The target is a lipid/polyisoprenoid-binding YceI-like domain-containing protein from Flavobacteriia: MTITKWNLNTNQSDFMIRAKNSIIAYLDSSFNKLSSTIDIVNNQLINANVEFVLDVNKKEGKLEHVDSNLNLKDFINSNQYPLVTFKSTSFEKINNDINFVKGNLTINNITKVVELDAKIAALESNNQSSKVLLEIIGEINRKDFGLYSNSNQESNGLLIGSNINITANLEFEIIN

We start from a 66-residue minibinder: SKYMTFEEAKEKAENSKDRNKVMKEYLDSMRQKAEDEGKDEISDKDWKNIFALFRYVREINRLRAQ

A model of the two together, with the target as the first chain:
Amino acid sequence: MTITKWNLNTNQSDFMIRAKNSIIAYLDSSFNKLSSTIDIVNNQLINANVEFVLDVNKKEGKLEHVDSNLNLKDFINSNQYPLVTFKSTSFEKINNDINFVKGNLTINNITKVVELDAKIAALESNNQSSKVLLEIIGEINRKDFGLYSNSNQESNGLLIGSNINITANLEFEIIN
Amino acid sequence: SKYMTFEEAKEKAENSKDRNKVMKEYLDSMRQKAEDEGKDEISDKDWKNIFALFRYVREINRLRAQ
Repeated sequence: MTITKWNLNTNQSDFMIRAKNSIIAYLDSSFNKLSSTIDIVNNQLINANVEFVLDVNKKEGKLEHVDSNLNLKDFINSNQYPLVTFKSTSFEKINNDINFVKGNLTINNITKVVELDAKIAALESNNQSSKVLLEIIGEINRKDFGLYSNSNQESNGLLIGSNINITANLEFEIIN
Repeated sequence: SKYMTFEEAKEKAENSKDRNKVMKEYLDSMRQKAEDEGKDEISDKDWKNIFALFRYVREINRLRAQ
């Protein structure tokens, strides 16, 4: 039994931040920092660590503004805290299909411990390389981070709702 | 069909010079679907397809250097 080191391919990794009917951001290789490691034994996720730092004022992505109803700067940057950060602190395997990455999420300079669902979404192997796609899904309540929209749409309370979904696809590979 | 299917969205994105417009059209179609079903939010299944379309378009953009 051999423990395999997987290398994160940040250029093939992406994030979507969304509300119930609106896309807040789609983020690809424009992250300020993304690092992640995984351990896989017998095609099962045994461990995962994730850290990212996103400066919401930094954007060059071509896909960023597909949904003009809301964008990341309007959602977060009404204050002077443009950094969104996450750093994992632990991994918990419940069973073969259910894994959690626990960590510190900081938005609007408020840090909360959150649990993110983590699972292998795809595994591909050939003679030249192996690839894993790790799916990470989290849901947060924006009010826990003091995010009360300053827009007129927030006064109706229902356009984006309180729950924000963060979904990431992290690609890892091993070149044989 | 009444709503754009995921496969139609992929095909349209492959053949379009404005792939952001295709993604917007698909998103709007899924919004209309949720509204017609009497729901305040797009379903988890439809969100997975939206994200898959965005990933697919990102890959097209990367490979074609457009």

The site spans several strands of the target and their neighboring loops. There, M16, I23, Y26 and V66 offer a hydrophobic surface, accompanied by polar D14, N21, D28 and D67. The binder meets it with helix 2, helix 3 and the loop between them. Every structure and outcome we discuss is a model's prediction, with no experiment behind it.

We compare each mutant with the parent sequence, meaning the best design so far, and keep its mutations only if it ranks better.

## I42Y

In the binder's loop, I42 touches target N21 and makes backbone hydrogen bonds to K20 and N21. With tyrosine here, the mutant ranks worse. Y42 still reaches N21, but the K20 bond disappears, as does the bond from binder D40 to N21. The larger ring probably unsettles the loop.

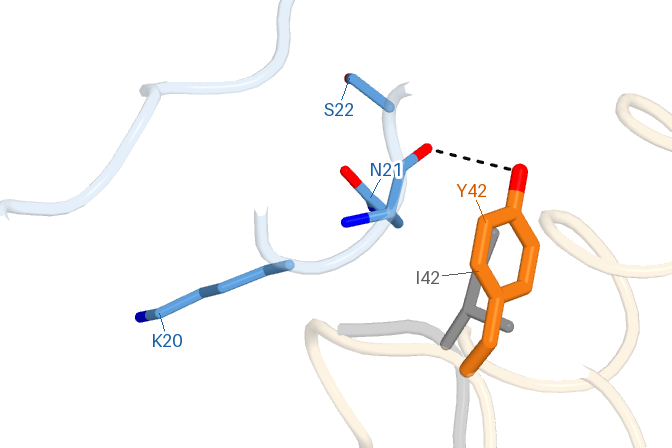
I42Y beside target K20, N21 and S22, with the old side chain gray, the new one orange and target residues blue. Each close-up shows one of several predicted models, with close polar atoms joined by dashes; the text counts only contacts that most of the models share.

## K24R/F51L/F54I

On helix 2, K24 rests against target V66. On helix 3, F51 and F54 share target M16 and Y26, with F51 extending to D14, F15, T167 and N169, and F54 to I23 and V66. The ranking hardly moves. R24 only grazes the target, L51 keeps M16 and Y26, and I54 keeps Y26. The contacts don't explain why this smaller footprint is tolerated.

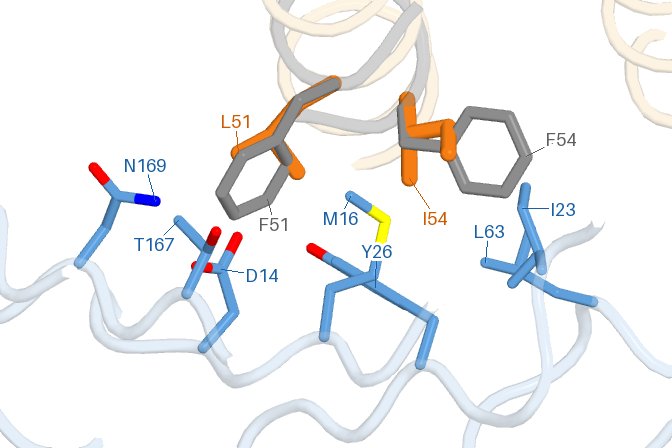
F51L/F54I near target M16, I23 and Y26.

## L27Y/E41T/R55L

Binder L27 lies against target I23 and D67, E41 against K20, and R55 against D14 and N169. This mutant is predicted to bind far more weakly, and it cannot be placed reliably on the target. Crowding by the tyrosine is one possibility, but we can't single out a mutation.

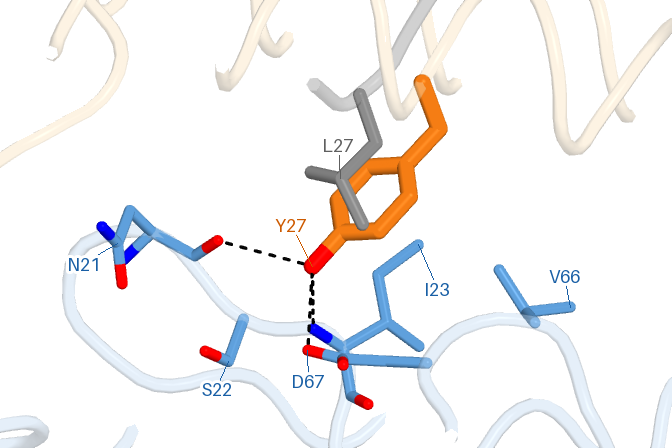
L27Y with target I23, V66 and D67.

## D44Q/W47F/F51L

On helix 3, D44 skims target R18 and F51 spans the strands. W47 touches target M16, R18, K20, N21 and I23, and hydrogen-bonds to the K20 backbone. Together, the mutations are predicted to diminish binding. Q44 stays peripheral, F47 loses M16, I23 and the hydrogen bond, and the binder loop loses its backbone bonds to N21. L51 again keeps M16 and Y26. Since it was tolerated in other company, suspicion falls on W47F, without proof.

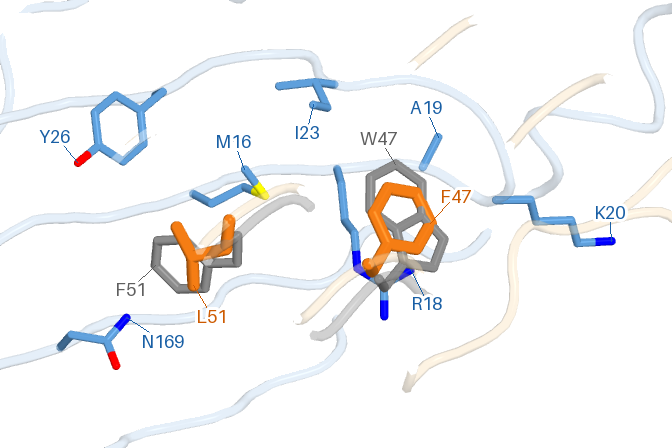
W47F/F51L among target M16, R18, I23 and Y26.

## N20F/R31N/E41Y

Binder N20 hydrogen-bonds to the backbone of target K62 and touches V66. R31 bonds to the target's N21 backbone and forms a salt bridge with D67, while E41 touches K20. The combination ranks worse. F20 merely leans on K62, N31 keeps the N21 bond without the bridge, and Y41 makes little contact. The lost polar interactions may account for the decline.

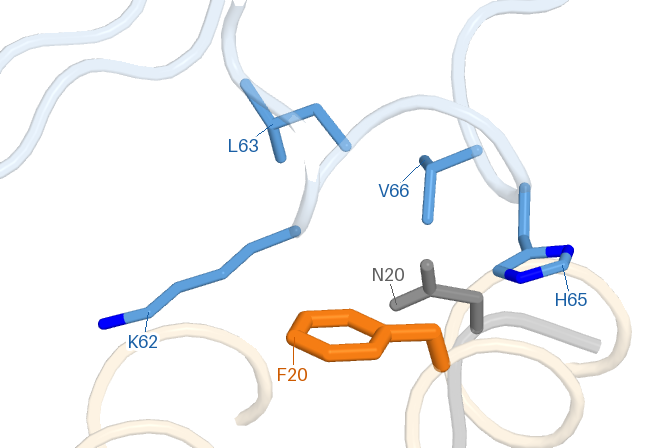
N20F beside target K62, L63 and V66.

## N20E/L27K/R31L

Along helix 2, we replace N20 at target K62 and V66, L27 at I23 and D67, and R31 at N21 and D67. This mutant is predicted to bind more tightly and becomes the parent sequence. K27 keeps I23 and takes over the N21 backbone bond and D67 salt bridge. L31 settles against N21 and E20 against target L63, though binder W47 loses its bond to K20. Lysine plausibly suits position 27 by offering both a hydrocarbon stem and a charged tip, but the gain belongs to the whole set.

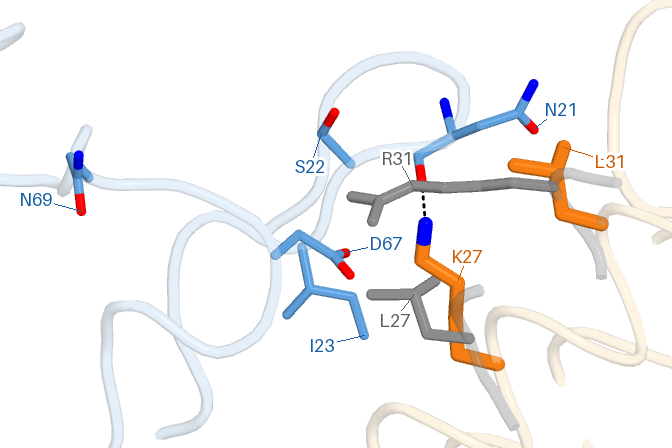
L27K/R31L near target N21, I23 and D67.

## M30L/L31R/K39D

Binder L31 touches target N21, while M30 and K39 have no lasting contact with the target. Predicted binding weakens. The restored R31 touches N21 without regaining its old bonds, and L30 and D39 remain off the interface. Perhaps arginine has little to add beside K27, though effects within the binder could also matter.

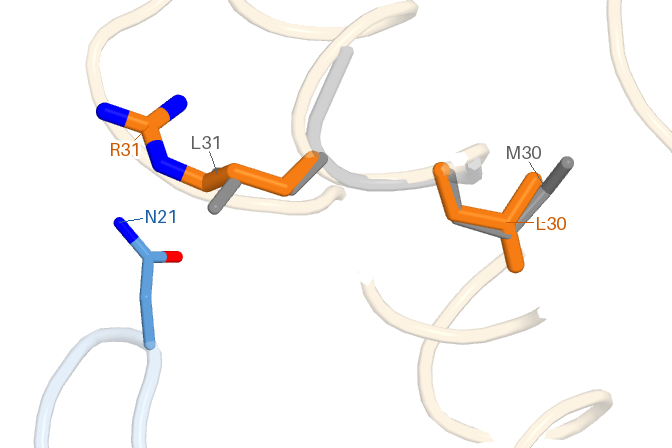
M30L/L31R with target N21.

## K24R/K27L/N49L

Binder K24 touches target V66, K27 engages N21, I23 and D67, and N49 has no regular partner. Here the ranking is far worse. L27 retains only I23, neither R24 nor L49 holds a contact, and binder K48 loses a salt bridge to target E135. Removing the lysine's polar bonds at position 27 is a likely contributor.

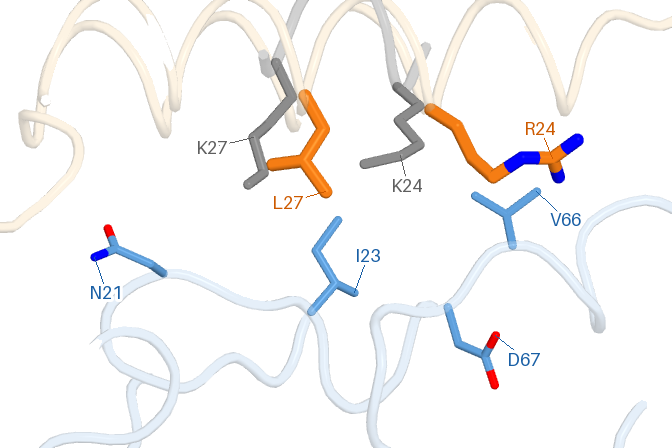
K24R/K27L near target N21, I23, V66 and D67.

## R55K/R58L/E59D

On helix 3, R55 pairs with target D14 and bonds to the Q12 backbone. R58 pairs with target D28 and touches Y26, and E59 brushes Q12. The mutant is predicted to bind more weakly. K55 preserves both partners, D59 loses touch, and L58 lies against target Y26 and L63. Binder R62 now bridges to D28, which may not make up for losing R58.

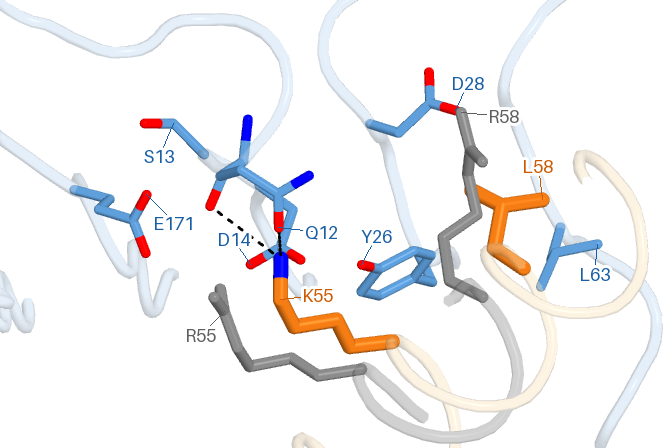
R55K/R58L among target Q12, D14, Y26 and D28.

## E20S/K27L/L31R

Binder E20 touches target L63, K27 engages N21, I23 and D67, and L31 touches N21. These mutations are predicted to diminish binding sharply. S20 scarcely reaches target V66, and binder K24 loses it. L27 rests on I23 and D67, while R31 recovers the N21 bond and D67 bridge. Those bonds may be worth more coming from position 27, although the change at position 20 clouds the comparison.

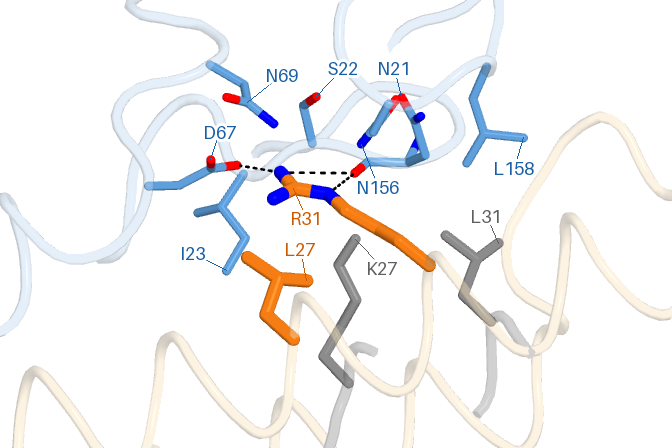
K27L/L31R beside target N21, I23 and D67.

## R55S

Binder R55 forms a salt bridge with target D14 and a hydrogen bond to the Q12 backbone. Serine is predicted to boost binding, so it joins the parent sequence. S55 hydrogen-bonds to D14, and binder E59 gains a hydrogen bond to Q12. A short polar side chain may satisfy the aspartate while leaving room for its neighbor.

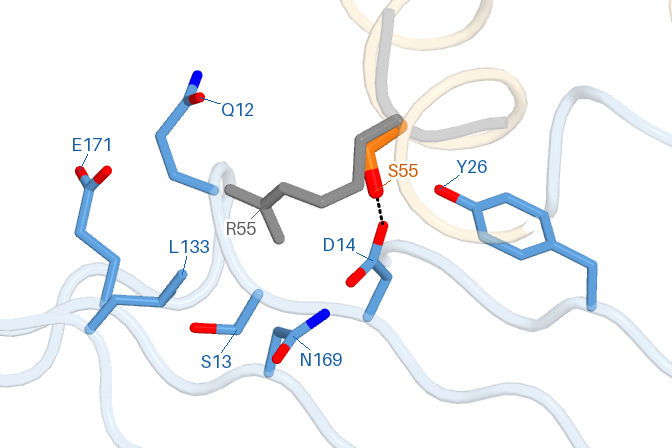
R55S near target Q12, D14 and N169.

## S55V

Now valine replaces that serine, which hydrogen-bonds to target D14. The mutant ranks worse. V55 still touches D14 but has no hydroxyl to offer it, suggesting that polarity matters here as well as size. Valine's poorer fit to helices could also contribute.

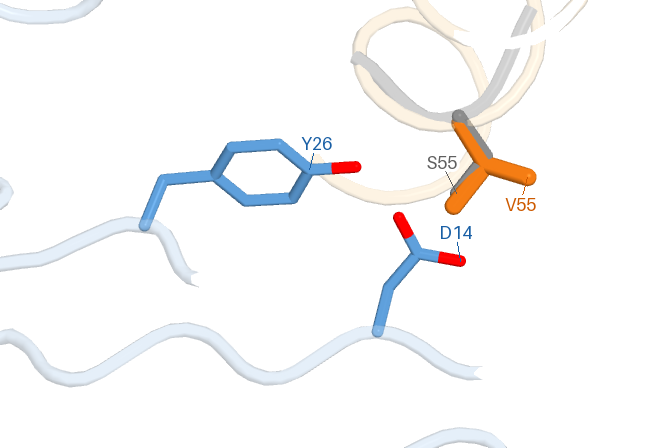
S55V beside target D14 and Y26.

## I50M/F51N/R62A

Binder I50 lightly touches target M16 and I23, and R62 brushes Q12. F51 covers target D14 to M16, Y26, and T167 to N169. Predicted binding is far weaker. M50 remains marginal, A62 makes no lasting contact, and N51 keeps only M16 and T167. Binder E59 also loses its Q12 bond. Given the earlier tolerance of leucine, position 51 probably needs hydrophobic character more than a ring as such.

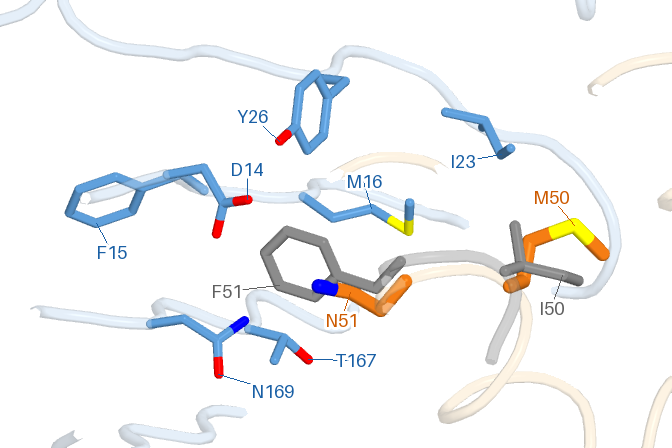
I50M/F51N among target M16, Y26 and T167.

## E41M/W47Q/A65D

Binder E41 touches target K20, W47 nestles among M16, R18, N21 and I23, and A65 is off the interface. This combination ranks far worse, and no dependable bound arrangement emerges. We have no new contacts to inspect, but losing tryptophan's broad surface is a plausible cause, consistent with the mutant containing W47F.

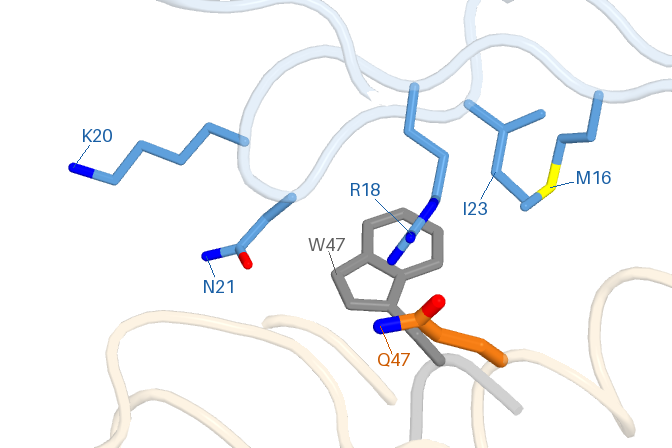
W47Q with target M16, R18, N21 and I23.

## I42S/R58H/N61I

Binder I42 bonds through its backbone to target N21, R58 now bridges to D14 and touches D28, and N61 skims L63. The mutant is predicted to bind more weakly. S42 keeps the backbone bond, H58 touches target Y26 and hydrogen-bonds to D28, and I61 meets L63. The D14 bridge and the bond from binder K27 to N21 both vanish, perhaps outweighing new polar contacts from binder E41 and R62.

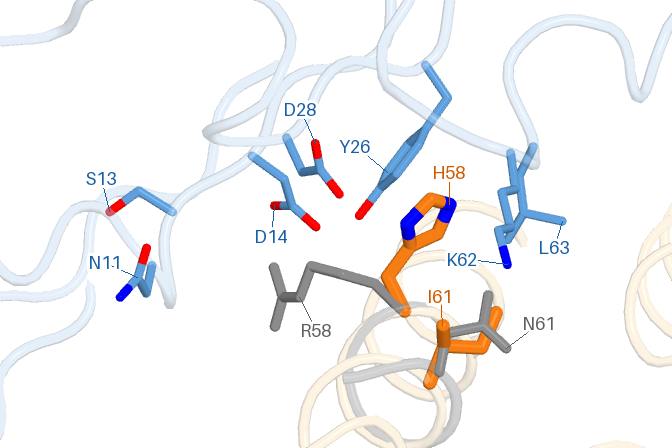
R58H/N61I near target D14, Y26, D28 and L63.

## What the target wants

The best design overall carries N20E/L27K/R31L/R55S and ranks far better than the start, with a confidently predicted interface: SKYMTFEEAKEKAENSKDREKVMKEYKDSMLQKAEDEGKDEISDKDWKNIFALFSYVREINRLRAQ

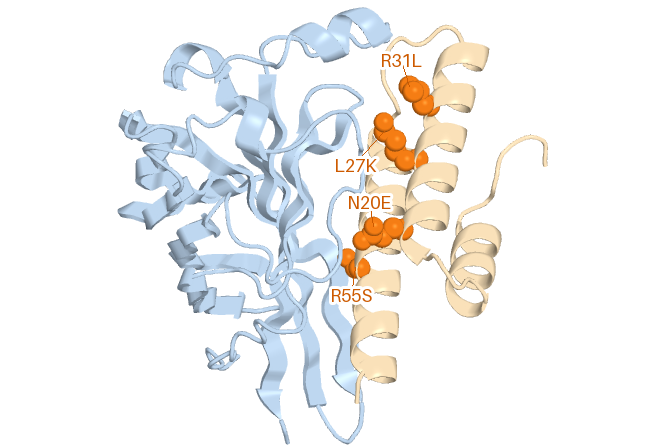
The final complex, with the target pale blue, the binder pale orange and side chains that differ from the start as orange spheres.

The predictions favor a hydrophobic face on binder helix 3, with W47, F51 and F54 covering the target around M16, I23 and Y26. Smaller hydrophobic residues at 51 and 54 are tolerated in one combination, whereas mutants with polar residues at 47 or 51 fare much worse.

Around that face, they favor partners for the target's acidic residues: lysine at binder position 27 for D67, accompanied by E20 and L31; a small hydrogen-bond donor, serine, at 55 for D14; and arginine at 58 near D14 and D28. Position 55 has the cleanest evidence, because the others change only in groups.

Finally, they favor preserving the binder loop's backbone bonds to target N21, and avoiding tyrosine at 42, valine at 55, and combinations that return position 27 to leucine.